Side-chain changes in a nanobody against response regulator DrrA

The starting design is a 117-residue nanobody modeled against a largely helical face of the response regulator DrrA from Bacteroidota. All structures and binding effects described here are computed estimates, untested by experiment.

Target sequence: MKKKVLLCDNDPDIIEIVSLILSGKGFQVFISTNCEEVPQKIDKYDPDLIIMDLWIPEMGGEKATVLLKNTPKYQDIPVIILSANNEIENISKRSGADGFIAKPFEIKELVDKINSYINGGAK

Starting nanobody sequence: EVQLVESGGGLVQPGRSLTLSCAASGSIYDDYLMGWYRQAPGKQRELVAAIFDENTYYADSVKGRFTISRDNAKNSIYLQMNSLRPEDTALYYCARIERVGSGPNYWGQGTQVTVSS

Residues are numbered sequentially along each chain, without an antibody numbering scheme. The binder's L33 in CDR1 and F52 in CDR2 cover the target's hydrophobic L20 and I21. Nearby, binder N55, Y57 and framework L47 rest on target L20, E16 and I17, respectively. CDR3 follows the target from P104 to I107: binder R99 forms a salt bridge with target E106, while binder E98 and V100 make backbone hydrogen bonds with target I107 and F105.

1. Is changing N to A at position 55 likely to gain or lose affinity? It is predicted to gain. This CDR2 residue trades its contact with target L20 for one with S23, and a small methyl group may suit that helix surface better than a polar amide. The variant becomes the working design.

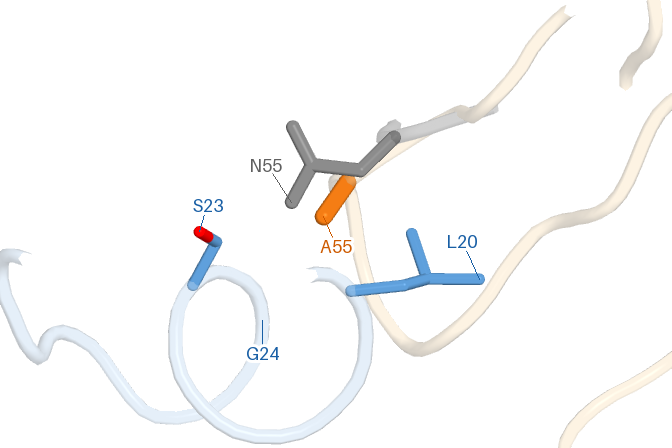
N to A at position 55, with the old side chain gray, the new one orange and target L20, S23 and G24 blue. Dashes in these pictures mark polar contacts in a single prediction; the text goes by what most predictions agree on, which may be fewer bonds.

2. Could D to R at position 31, with F to V at position 52, tighten the hold? No, the predicted hold is far looser. Binder D31 had a salt bridge with target K25, and F52 lay across target L20, I21, G24, K25 and I107. The variant cannot be placed reliably, so charge repulsion and lost aromatic packing are only possible explanations.

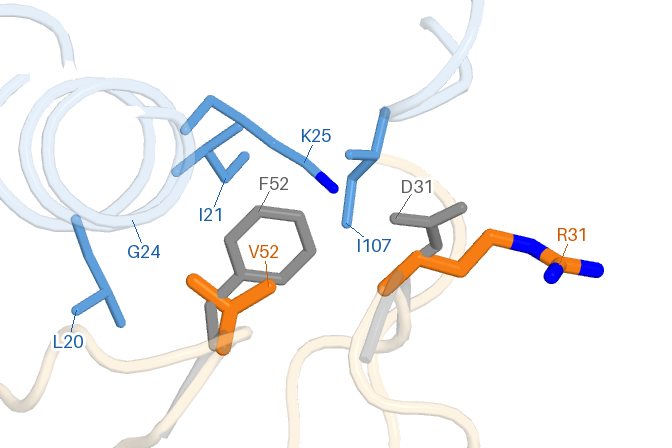
F to V at position 52 and D to R at position 31, near target L20, I21 and K25.

3. How does a variant with A to S at position 50 and G to R at position 101 compare with the working design? Its predicted affinity falls far short. Binder A50 in CDR2 and G101 in CDR3 only grazed target L20 and P104, respectively. No dependable bound structure emerges, and those faint contacts do not explain the loss.

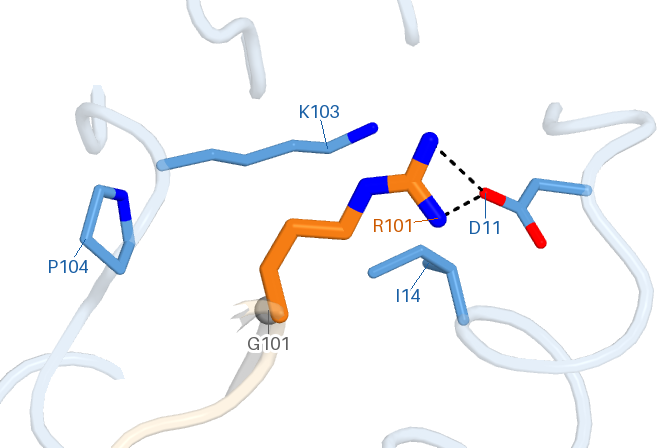
G to R at position 101, with target D11, I14, K103 and P104.

4. Does binding go up, go down or stay flat with F to A at position 52 and R to N at position 99? Sharply down, in the prediction. The changes remove the ring covering target L20 and I21 and the positive charge that pairs with target E106. Either could matter, but the modeled complex is too uncertain to say.

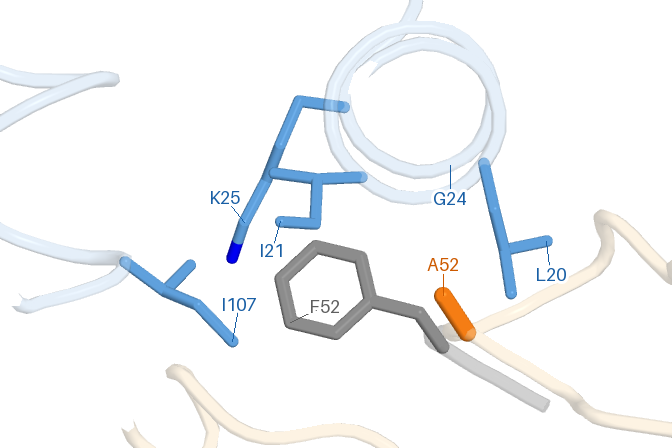
F to A at position 52, facing target L20, I21, G24, K25 and I107.

5. Should Y to S at position 29, with N to D at position 105, make the nanobody bind worse? No, it is expected to bind far better. Neither position, in CDR1 and CDR3 respectively, touches the target steadily before or after. Binder I97 gains contact with target I17, so the loops may settle differently, though direct contacts offer no explanation. Both changes enter the working design.

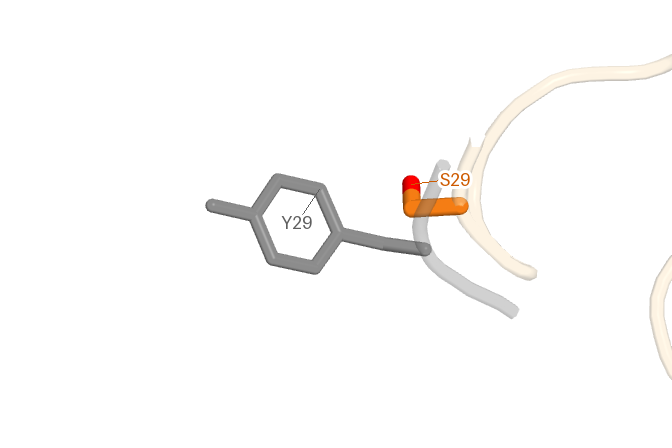
Y to S at position 29, with no target residue close enough to draw.

6. Is affinity likely to rise or fall with F to V at position 52 and G to Y at position 101? A large fall is predicted. Binder Y101 gains packing around target I14 and P104 and a hydrogen bond to K103. However, V52 keeps only target L20, giving up I21, K25 and I107. Losing the ring may outweigh the additions, although neither change is tested alone.

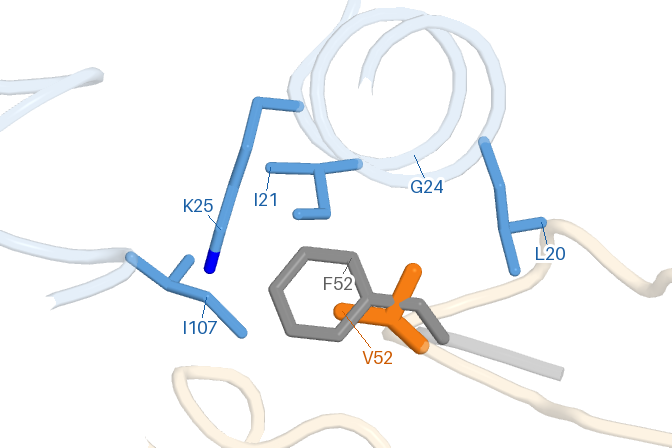
F to V at position 52, beside target L20, I21, K25 and I107.

7. Could R to H at position 99, with V to W at position 100, give a tighter grip? No, the modeled grip is much looser. Both CDR3 positions keep their target partners, but binder L33 loses target I21, F52 loses target L20, and Y57 loses its hydrogen bond to target E16. The bulky tryptophan may shift how the nanobody sits.

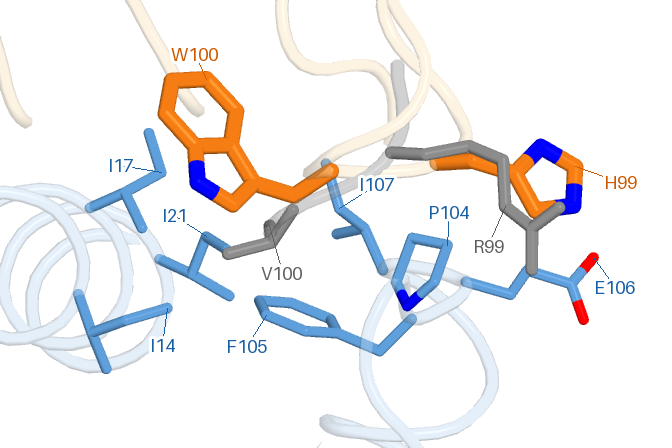
V to W at position 100 and R to H at position 99, near target I17, F105 and E106.

8. How does V to E at position 100 measure up against the working design? It falls far short in computed affinity. Glutamate retains valine's contacts with target I17 and F105, including the backbone hydrogen bond, while binder I97 leaves I17. Placing a charge among these hydrophobic side chains probably costs favorable interactions with water.

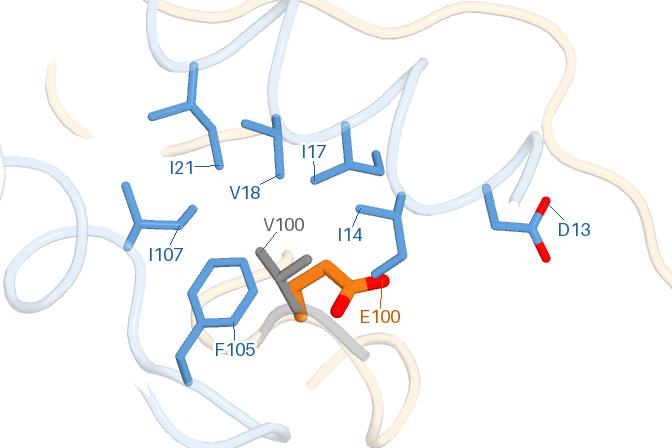
V to E at position 100, among target I14, I17, I21 and F105.

9. Up, down or flat: what do R to H at position 99 and V to I at position 100 do to binding? Predicted binding goes down. Binder I100 reaches additional target residues, I21 and I107, but H99 only brushes target F105 and E106, where arginine sat closely. Binder Y57 also loses its hydrogen bond to target E16, and I97 its contact with target I17.

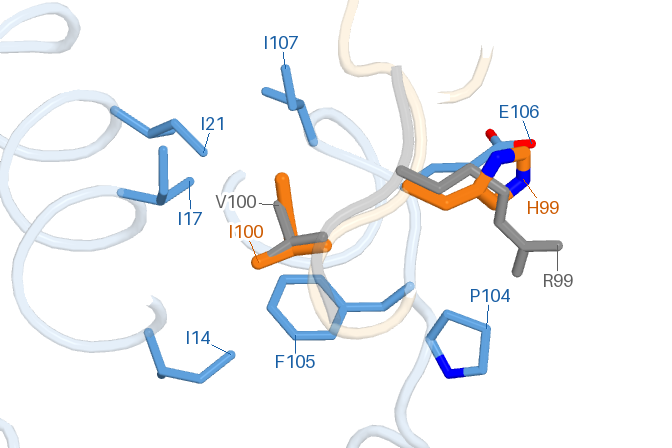
V to I at position 100 and R to H at position 99, with target I17, I21, F105 and E106.

10. Should V to L at position 100 weaken binding? Yes, it is predicted to weaken it greatly. Leucine still meets target I17 and F105, yet binder L33 and I97 come away from I17 and the Y57 hydrogen bond disappears. Since both side chains are hydrophobic, size and branching appear to matter here too.

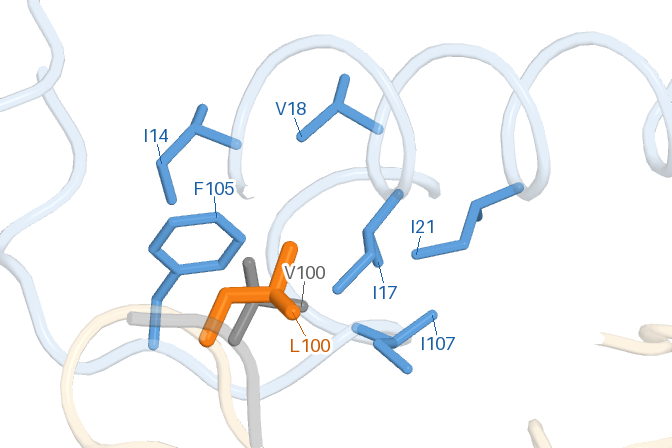
V to L at position 100, among target I14, I17, I21 and F105.

11. Is F to Y at position 52 likely to gain or lose affinity? Likely neither, as predicted affinity holds. Tyrosine covers the same target residues, L20, I21, K25 and I107, suggesting that the ring does the work and the hydroxyl adds little. The working design keeps F52.

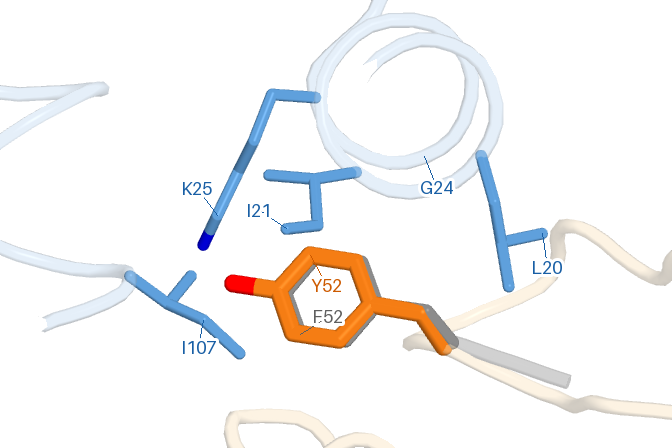
F to Y at position 52, against target L20, I21, K25 and I107.

12. Could Y to H at position 57 strengthen the hold? No, the modeled hold stays similar. Histidine at this CDR2 position still lies against target E16 and L20 but lacks tyrosine's hydrogen bond to E16. That bond therefore seems dispensable when the packing survives. Y57 stays.

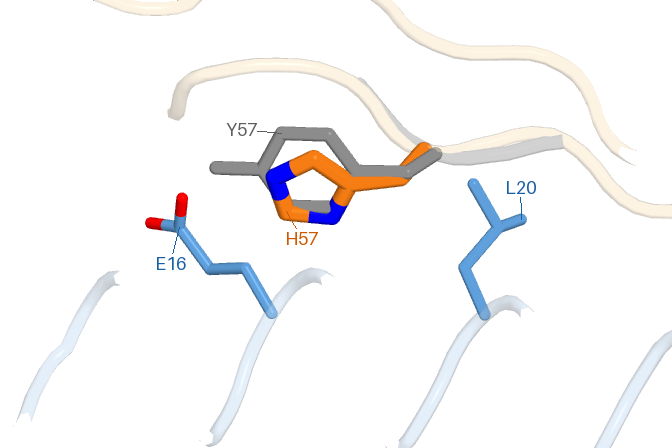
Y to H at position 57, beside target E16 and L20.

13. How does A to L at position 50, with V to I at position 100, compare with the working design? It falls short in predicted affinity. Binder L50 makes fuller contact with target L20, and I100 again reaches target I21 and I107. Meanwhile, binder A55 moves from target S23 to L20, I97 leaves target I17 and the Y57 hydrogen bond goes. The added bulk may displace useful packing.

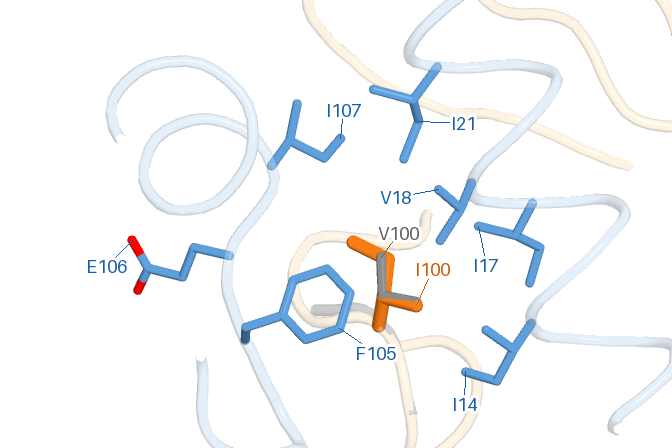
V to I at position 100, with target I17, I21, F105, E106 and I107.

14. Is binding up, down or flat with V to I at position 100 alone? Down, by the prediction. Isoleucine adds target I21 and I107 to valine's contacts, while binder I97 and Y57 suffer the same losses as before. This change could account for the declines in variants 9 and 13, and suggests that even one extra carbon fits poorly.

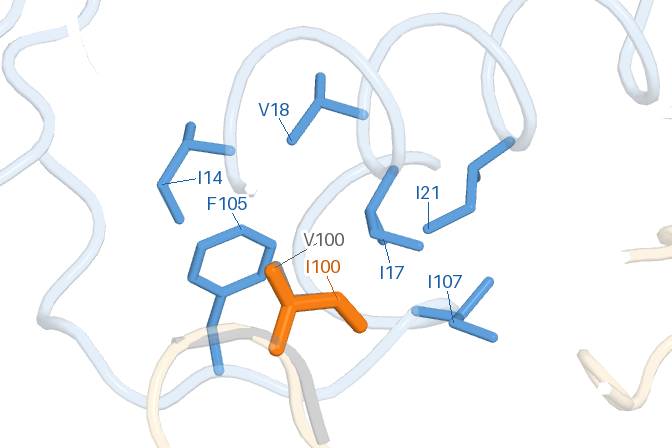
V to I at position 100, among target I17, I21, F105 and I107.

15. Should D to G at position 31, with R to Y at position 99, bind worse than the working design? No, it is expected to bind about equally. Binder G31 loses a faint contact with target K25, which now forms a salt bridge with binder D53. Y99 preserves packing against target F105 and E106 and hydrogen-bonds to the latter. Neither change is kept.

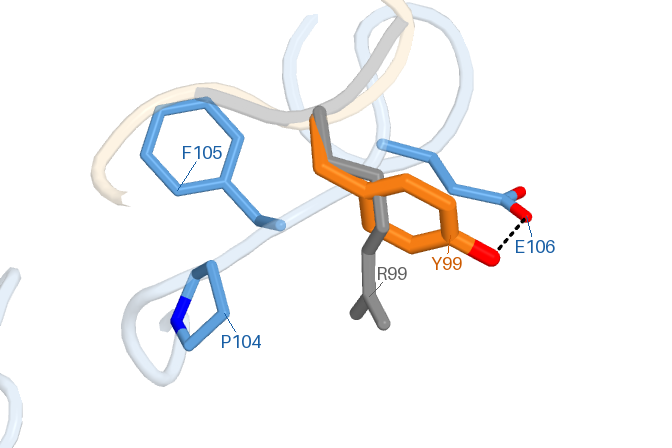
R to Y at position 99, alongside target P104, F105 and E106.

16. Are L to Y at position 33 and E to R at position 98 likely to raise or lower affinity? Likely neither, with little predicted difference. Binder R98 gains a salt bridge with target E106 and a backbone hydrogen bond with I107, while Y33 keeps target I17 and L20 but loses I21. Gains and losses may cancel, and the working design stands.

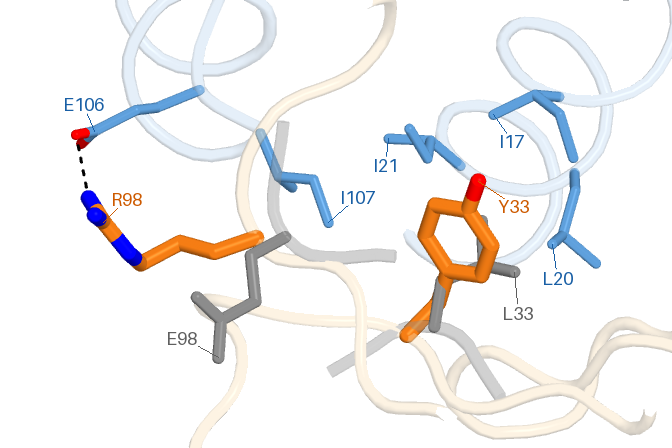
L to Y at position 33 and E to R at position 98, near target I17, L20, I21 and E106.

17. Could L to W at position 33, with D to H at position 53, tighten the hold? Yes, a tighter hold is predicted. In CDR2, H53 rests on target G24 and K25, whereas aspartate met only G24. Binder W33 keeps target I17 and L20 but loses I21. The broader contact at position 53 may help, but its share is not isolated. Both changes are carried forward.

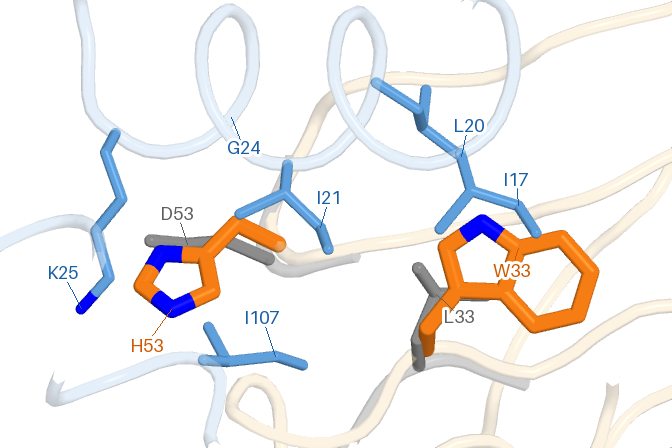
L to W at position 33 and D to H at position 53, near target I17, L20, G24 and K25.

18. How does W to V at position 33 compare with this updated working design? It comes out ahead in predicted affinity. Valine keeps target L20 and exchanges I17 for I21. Target E16 also gains contact with binder L47 and recovers its hydrogen bond with Y57. The smaller side chain may let the helix seat more comfortably. V33 joins the working design.

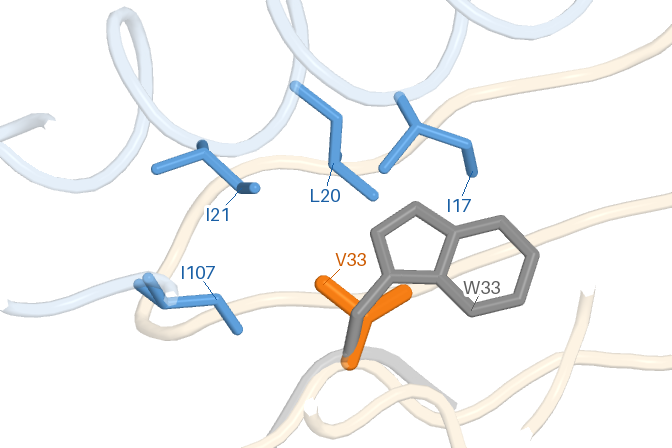
W to V at position 33, facing target I17, L20, I21 and I107.

19. Should R to Y at position 99, on its own, worsen binding? No, predicted binding is about the same. Tyrosine lies against target F105 and E106 as arginine does, and its added hydrogen bond to E106 brings no evident benefit. R99 is retained.

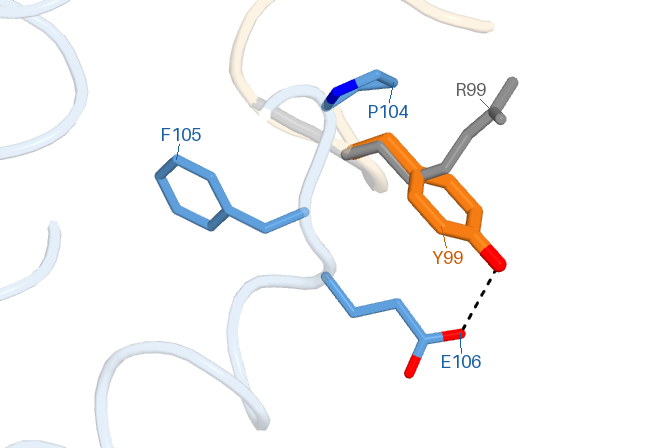
R to Y at position 99, next to target P104, F105 and E106.

The best design overall is variant 18, which carries S29, V33, H53, A55 and D105. It is predicted to bind far better than the start, and its interface is modeled with confidence.

Final nanobody sequence: EVQLVESGGGLVQPGRSLTLSCAASGSISDDYVMGWYRQAPGKQRELVAAIFHEATYYADSVKGRFTISRDNAKNSIYLQMNSLRPEDTALYYCARIERVGSGPDYWGQGTQVTVSS

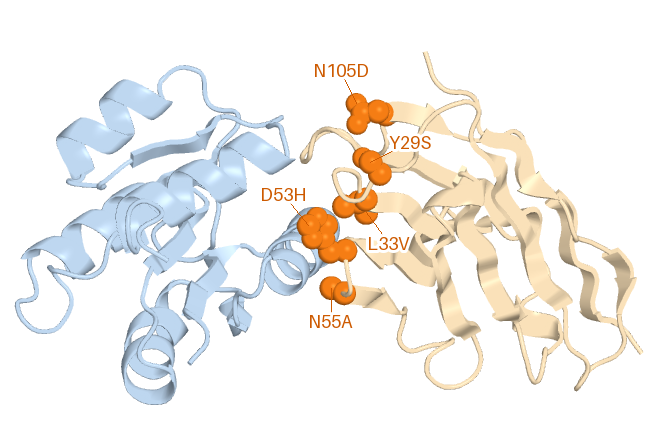
The whole final complex, with the target pale blue, the binder pale orange and side chains that differ from the start as orange spheres.

The predictions favor a binder that covers the target's hydrophobic I17, L20 and I21 while pairing its CDR3 backbone with target F105. Binder position 100 is the clearest case, favoring valine: isoleucine is worse, and leucine and glutamate are far worse, as is a pair of changes including tryptophan. Position 52 appears to need an aromatic ring, either F or Y. Every variant with a small residue there fares far worse, though each also carries a second change.

Around this core, the predictions favor valine over tryptophan at binder position 33 and alanine over asparagine at 55. The best design also places H53 against target G24 and K25 and I97 against target I17, and includes S29 and D105, which help as a pair without steady target contact. Position 57 accepts Y or H, and position 99 accepts R or Y. The models argue against bulk or negative charge at 100, removing the ring at 52, and combining S50 with R101. Extra contacts alone do not reliably improve predicted binding, especially when they disturb packing elsewhere.